The target was a GIY-YIG domain-containing protein from Candidatus Curtissbacteria bacterium RIFOXYA1_FULL_41_14, possibly a single domain of the full protein. The site, approached here by a 118-residue nanobody, consisted of an exposed strand with helices on either side. All structures and binding effects described here came from computational prediction, not from experiments.

Target sequence: MYHFYILRCSDNSFYCGMTTDIDKRLKEHNSNSSRGAKYLRGKTPVSIVYTEKYLDIKSAMNRELQVKKWTRAKKEALIKGELELLKKL

Starting nanobody: QVQLVESGGGLVQPGGSLRLSCAASGFTFSDYYFNWYRQVPGQGLEWVTSILLSGATYYADSVKGRFTVSRDNPKSTVSLQMNSLKPEDTGVYYCMAVGQAPPGKNHWGQGTQVTVSS

Computed backbone of the complex, before any changes:
Amino acid sequence: MYHFYILRCSDNSFYCGMTTDIDKRLKEHNSNSSRGAKYLRGKTPVSIVYTEKYLDIKSAMNRELQVKKWTRAKKEALIKGELELLKKL
Amino acid sequence: QVQLVESGGGLVQPGGSLRLSCAASGFTFSDYYFNWYRQVPGQGLEWVTSILLSGATYYADSVKGRFTVSRDNPKSTVSLQMNSLKPEDTGVYYCMAVGQAPPGKNHWGQGTQVTVSS
């Protein structure tokens, strides 16, 4: 089971990732260890604000690649469930 | 039909306390992450706190040490204990459930007003 996820960082930016275990990955990101993403250093604590579960790794990877390219307005619309607004952006 | 219903808001003096509750129904509560957000007048939506599936908690710097989030899986309830309240804590507080089903399903409550004023 694979999860695409969006985090809100302490500087209010969004981070998109993929993992098999969100709780474990968040603990890694929020620790002062090298197991967390280097990009998030100086931006912790981070919180989970959006997830999607997939059966296969390719689907989760494709979604991560798709959404990470989106503008902040699109990411916010997705997180809020404003799907009609998302279509217009 | 999914519902999230916040309650416990109200008017309180600075230094006071409130306990917010978020009652959930229509989904498997233990499979959801929960966030509290607030809409502060004249500002955007601000993240306040999160509670994970494991029970791990995270807080915005502005509320650390004053707010405590908890969940009661058997009762399908998330609570936010707010102590030492300040005027800048005034706002509408929203409970938000983060789901894992594809596509992702997030649920928002209607909000509860918290007013901290003399």
């Amino acid at each position: 089971m694979y999860h695409f996820y969006i985090l809100r960082c302490s500087d209010n930016s969004f981070y998109c990732g993929m993992t098999t275990d969100i709780d474990k990955r968040l603990k890694e990101h929020n620790s002062n260890s090298s197991r967390g993403a280097k990009y998030l250093r100086g931006k912790t604590p981070v919180s989970i604000v959006y997830t999607e579960k997939y059966l296969d790794i390719k689907s989760a990877m494709n979604r991560e690649l798709q959404v990470k390219k989106w503008t902040r307005a699109k990411k916010e619309a997705l997180i809020k469930g404003e799907l009609e607004l998302l279509k217009k952006l | 039909q999914v519902q999230l219903v916040e309650s416990g808001g109200g008017l309180v003096q600075p230094g006071g306390s409130l306990r917010l509750s978020c009652a959930a129904s229509g989904f498997t509560f233990s499979d959801y992450y929960f966030n509290w957000y607030r809409q502060v007048p004249g500002q955007g939506l601000e993240w306040v706190t999160s509670i994970l599936l494991s029970g791990a908690t995270y807080y915005a710097d502005s509320v650390k040490g004053r707010f405590t989030v908890s969940r009661d899986n058997p009762k399908s309830t998330v609570s936010l204990q707010m102590n030492s309240l300040k005027p800048e804590d005034t706002g509408v507080y929203y409970c938000m459930a983060v789901g894992q089903a594809p596509p992702g399903k997030n649920h928002w409550g209607q909000g509860t007003q918290v007013t901290v004023s003399s």

Residues were numbered sequentially along each chain, not by an antibody scheme. In the starting model, CDR1 and CDR2 met the target helix running from I22 to N30, while CDR3 lay along the target strand from S47 to K53 and reached target I79. Each mutant was compared with its parent, the best design up to that point.

With L53I and G104R, the binder was predicted to bind less avidly. In the parent, the backbone of CDR2 residue L53 hydrogen-bonded to target D23, and G104 in CDR3 only grazed the target strand. The mutant could not be placed reliably, so the cost of the branched isoleucine could not be separated from that of the large, charged arginine.

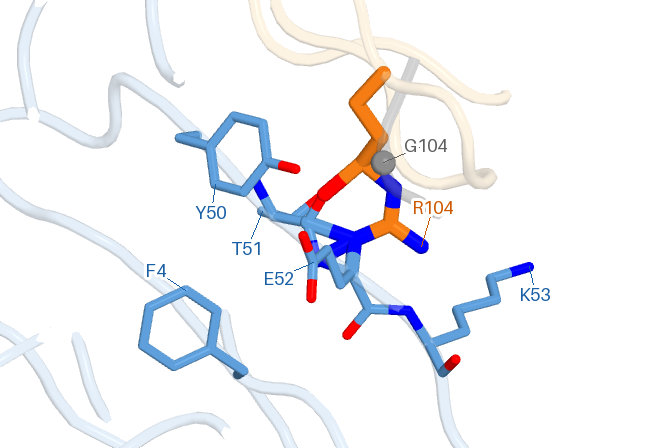
G104R near target Y50, T51 and E52, with the old side chain in gray, the new in orange and target residues in blue. Each close-up shows one of several predicted models, with close polar atoms joined by dashes; the text goes by what most predictions agree on, which may be fewer bonds.

The L53T and N106D mutant was predicted to be less able to bind, and its position was uncertain. N106 in CDR3 had hydrogen-bonded to the backbone of target V49 and I79. Aspartate cannot donate hydrogen bonds as asparagine does, which offered one explanation, although the polar threonine at 53 may also have contributed.

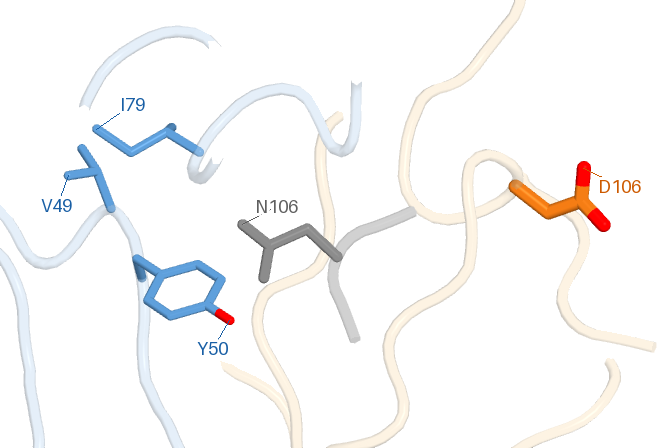
N106D in a superposition with target V49, Y50 and I79.

The predicted effect of Y58D and Q100Y was strongly detrimental. Y58 in CDR2 had rested against target N30, and Q100 in CDR3 had lain against target K53 and paired with its backbone. No dependable complex emerged, and either losing the ring at 58 or adding one at 100 could have been responsible.

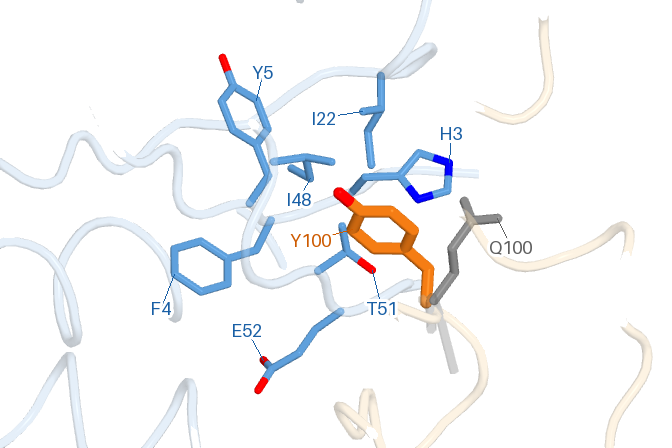
Q100Y in a superposition with target H3, I22, I48 and T51.

Relative to the parent, M96E and V98E made the modelled interaction much weaker, with no trustworthy placement. Both lay in CDR3, where V98 had nestled against target V49 and Y50, and M96 had skimmed target V49 and I79. Burying negative charges against this largely nonpolar surface was probably costly.

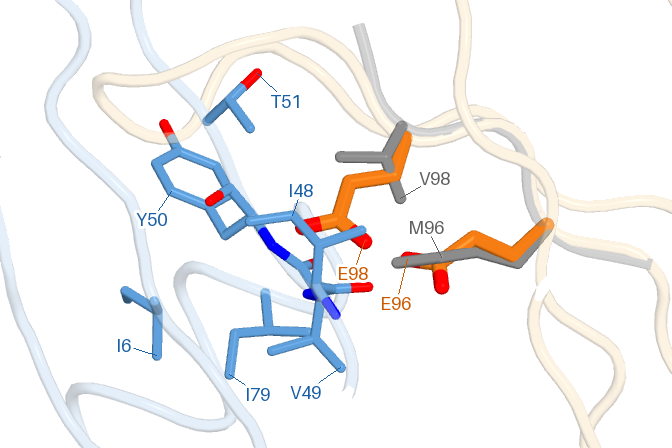
V98E and M96E in a superposition with target I48, V49, Y50 and I79.

The computed verdict on Y33F and G99F was greatly reduced binding. Y33 in CDR1 had covered target I22 and I48 and hydrogen-bonded to target D23, while the backbone of G99 in CDR3 had bonded to target T51. The mutant lacked the tyrosine hydroxyl and added bulk beside the strand, and either could have explained its unresolved binding mode.

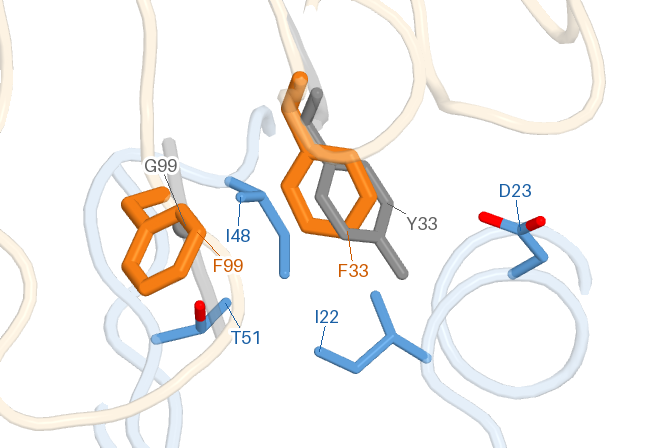
Y33F and G99F beside target I22, D23, I48 and T51.

With P102G and G104S in CDR3, the binder was expected to bind more avidly. P102 had leaned on target K53, whereas G102 made a backbone-to-backbone hydrogen bond with target T51. Glycine has the backbone NH and flexibility that proline lacks, which plausibly let the loop settle along the strand. Binder P103 also gained contact with target L78 and L83, while S104 made no lasting contact. This mutant became the parent.

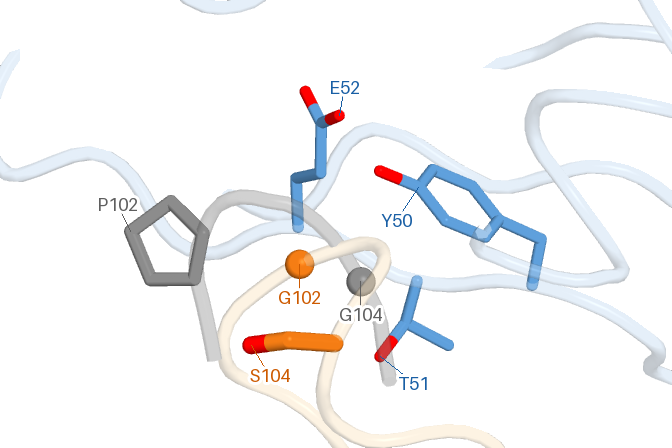
P102G and G104S in a superposition with target Y50, T51 and E52.

The L52H and Q100T mutant was modelled as far less able to bind, and had no reliable position. L52 in CDR2 had sat against target D23 and L26, and Q100 had made backbone hydrogen bonds to target T51 and K53. A polar ring may have suited the helix poorly, or threonine may have disturbed the strand pairing.

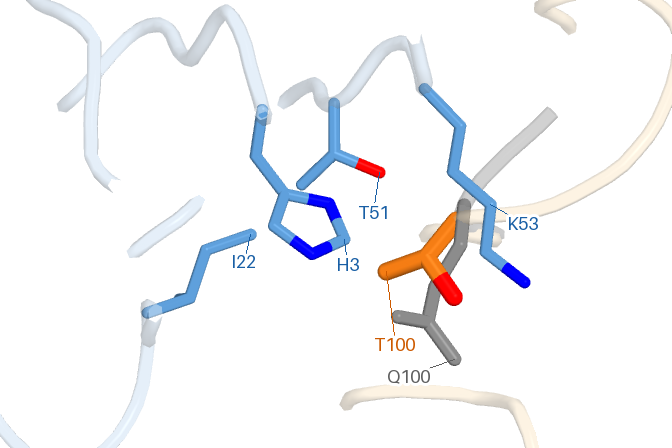
Q100T in a superposition with target H3, I22, T51 and K53.

The predicted effect of L52M and A101S was favorable. M52 kept the contacts with target D23 and L26 and also reached target I48, suggesting that a flexible, unbranched side chain fitted better between helix and strand. Binder Y58 gained contact with target L26, although Q100 lost its backbone pairing with target K53. S101 in CDR3 stayed peripheral, like the alanine before it. Both substitutions were carried forward.

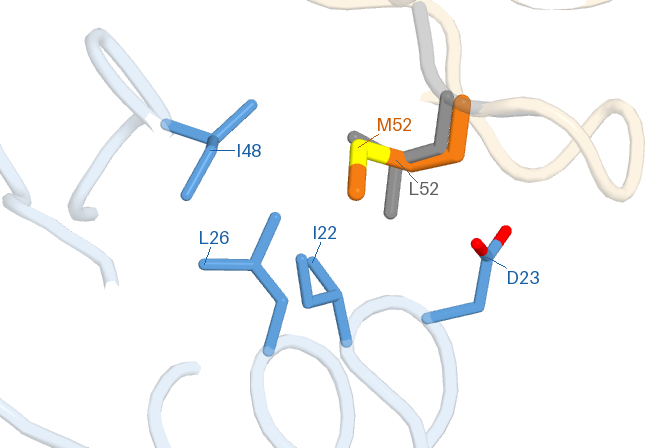
L52M among target I22, D23, L26 and I48.

Relative to the parent, S54K and K105N made the computed interaction stronger. K54 in CDR2 kept the backbone hydrogen bond to target D23 but gave up the serine's other contacts with it. Position 105 in CDR3 stayed off the target. Binder Y33 recovered its bond to target D23, which had lapsed, and Q100 paired again with target K53. A positive charge near the helix's acidic residues may have helped, though no salt bridge was seen. This became the new parent.

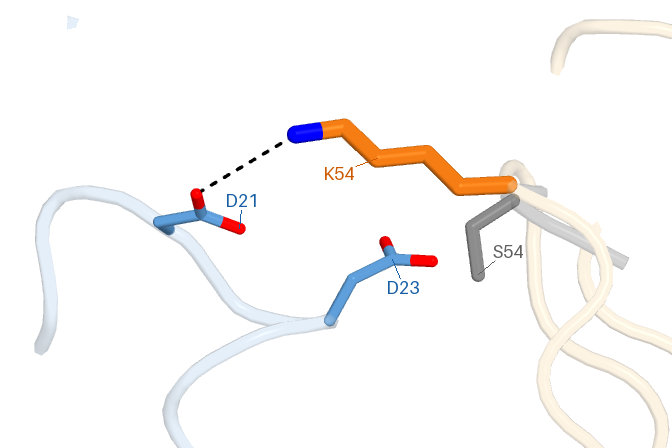
S54K near target D21 and D23.

The modelled verdict on Y33L and G99N was sharply reduced binding, with no credible placement. Leucine could not reproduce the bond from Y33 to target D23, and asparagine added a side chain where the G99 backbone had met target T51. As before, these positions changed together, so neither could be singled out.

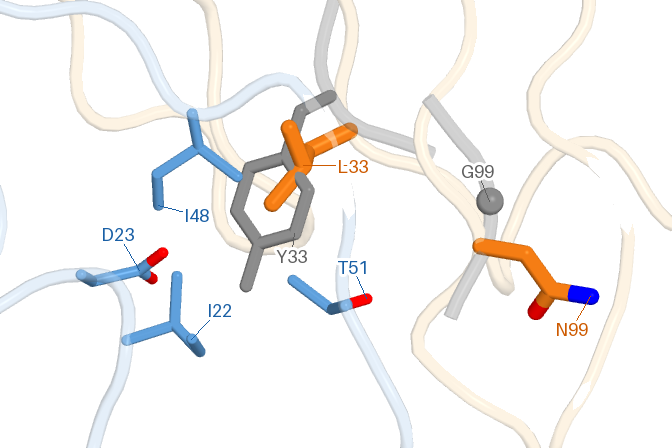
Y33L and G99N beside target I22, D23, I48 and T51.

With M52Y and Y59L in CDR2, the binder was predicted to bind far less avidly. Y52 touched target D23, L26 and I48 just as methionine had, and position 59 still only brushed target P45. Binder Y58 lost contact with target L26, perhaps displaced by the new ring, but the contacts did not explain so large a drop.

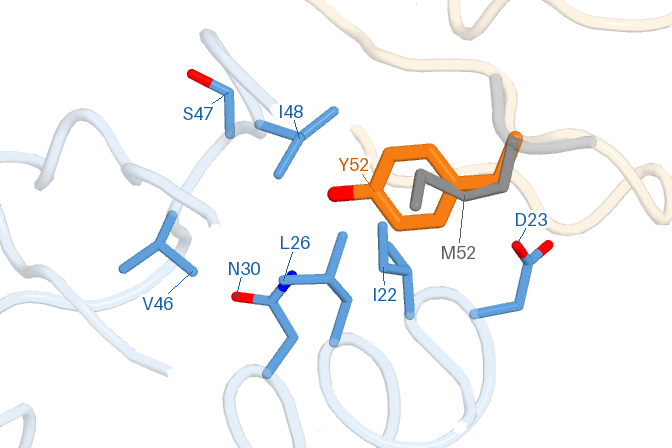
M52Y among target D23, L26, N30 and I48.

The P103I and S104G mutant was expected to be better able to bind. Like proline, I103 lay against target L78 and L83, but it also reached target G81, and its backbone now hydrogen-bonded to target Y50. Isoleucine plausibly combined a freed backbone NH with a good nonpolar fit. Position 104, back to glycine, remained marginal near target G81. Both substitutions were kept.

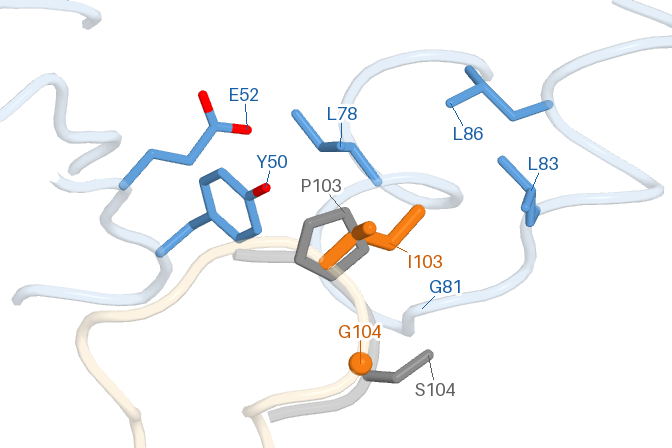
P103I and S104G near target Y50, L78, G81 and L83.

The computed effect of Y33V and I103F was detrimental. F103 kept the isoleucine's contacts and extended to target E82 and L86, but V33 lost hold of target I22, D23 and I48. Target T51 exchanged its contact with binder Q100 for a backbone bond from G99. The loss at 33 seemed the likelier cause, leaving the merit of phenylalanine open.

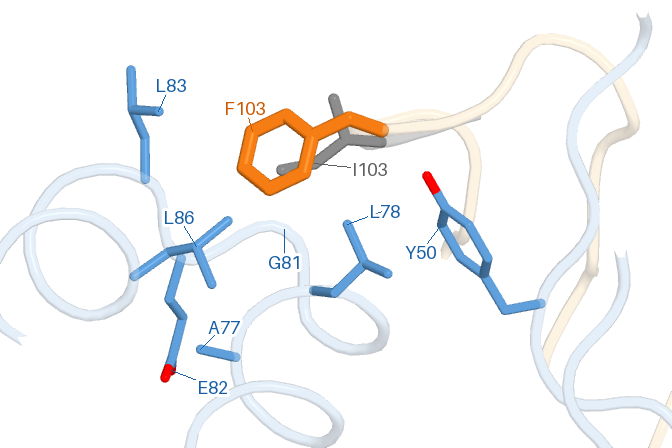
I103F near target Y50, L78, E82, L83 and L86.

Relative to the parent, V98I and G102M made the predicted interaction weaker. I98 kept target V49 and Y50 but lost I48. M102 gave up the backbone pairing with target T51 and lay against target K53 and L55 instead. Binder Q100 lost its hold on target T51 and K53, whose backbone bonds now came from binder G99 and S101, respectively. The loop appeared to have shifted into a poorer arrangement.

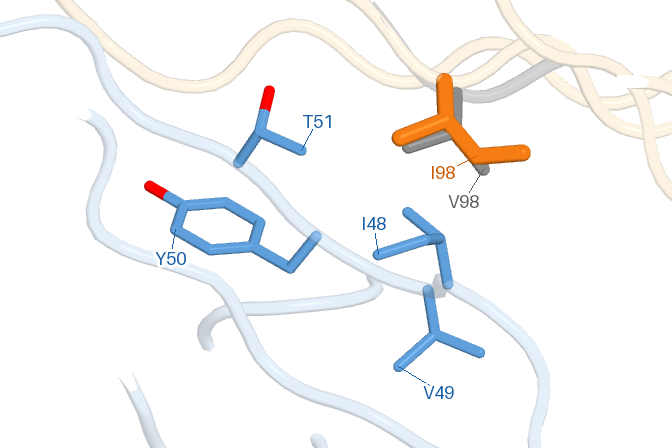
V98I beside target I48, V49, Y50 and T51.

The computed verdict on Y33H and I103V was much reduced binding. H33 still covered target I22 and I48, but neither it nor the binder's L53 backbone bonded to target D23. The shorter V103 kept target Y50 and L83 but lost L78 and G81, and target T51 again traded binder Q100 for G99. Loosening the grip on both helices at once may have accounted for the large drop.

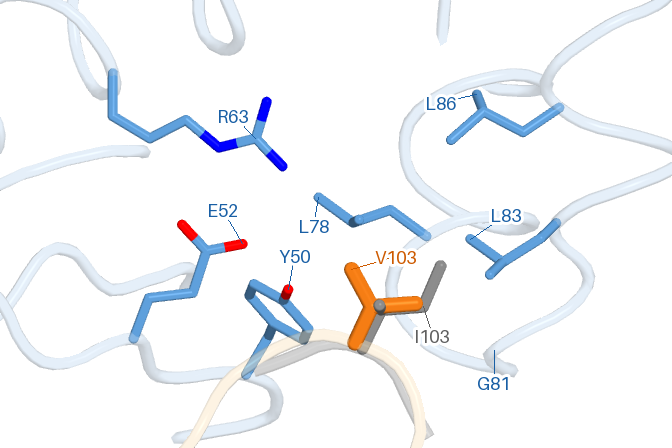
I103V near target Y50, L78, G81 and L83.

With G102K and I103L, the binder was expected to bind less avidly. K102 lost the backbone pairing with target T51 and only skimmed target E52. L103 lost the bond to target Y50 and left the patch at target L78, G81 and L83, while target T51 once more exchanged binder Q100 for G99. Lysine, like proline and methionine, lacked the pairing made by G102, suggesting that this turn suited glycine, though leucine may have shared the blame.

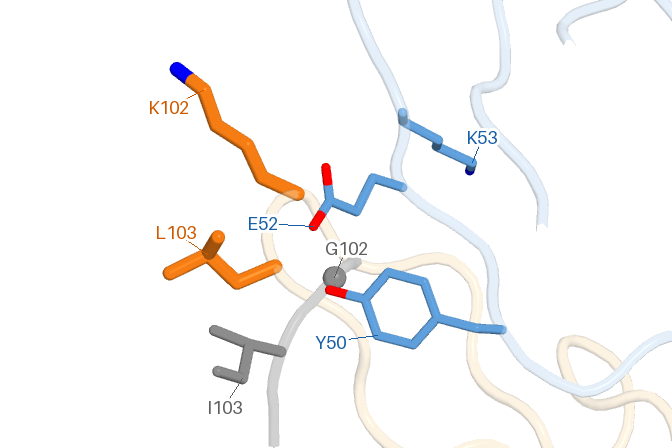
I103L and G102K in a superposition with target Y50, E52 and K53.

The best design overall was the P103I and S104G mutant, which differed from the start by L52M, S54K, A101S, P102G, P103I and K105N. It was predicted to bind far better than the starting nanobody, with a confidently modelled interface.

Final nanobody: QVQLVESGGGLVQPGGSLRLSCAASGFTFSDYYFNWYRQVPGQGLEWVTSIMLKGATYYADSVKGRFTVSRDNPKSTVSLQMNSLKPEDTGVYYCMAVGQSGIGNNHWGQGTQVTVSS

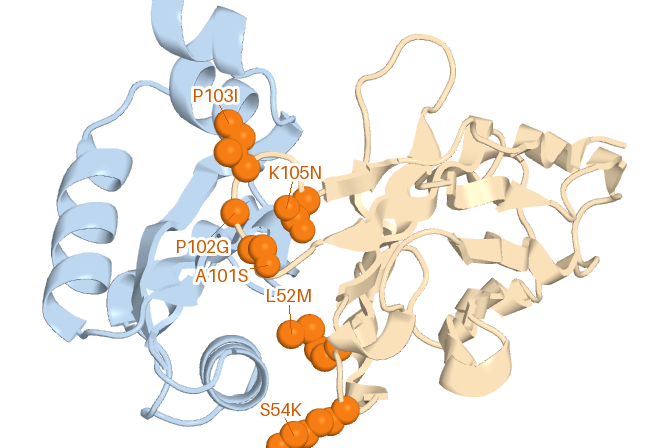
The final complex, with the target in pale blue, the binder in pale orange and side chains differing from the start as orange spheres.

Substitutions were always made in pairs, so preferences at single positions remained inferences. At the target helix bearing D23, the predictions favored binder Y33, combining a ring against target I22 and I48 with a hydrogen bond to D23. They also favored flexible, nonpolar M52, Y58 against target L26 and N30, and backbone bonds to target D23 from binder L53 and K54.

Along the target strand, the preferred binder had compact, nonpolar V98, glycine at 99 and 102, and backbone pairing from Q100 and G102 to target K53 and T51. Binder N35 and N106 supplied amides for the target backbone, and framework W47 covered target P45 and S47. The target's L78 and L83 patch suited a nonpolar side chain, with I103 giving the best modelled design.

The predictions argued against replacing binder Y33 or Q100, putting rings at 52, adding acidic residues at 58, 96, 98 or 106, and giving 99 or 102 a side chain.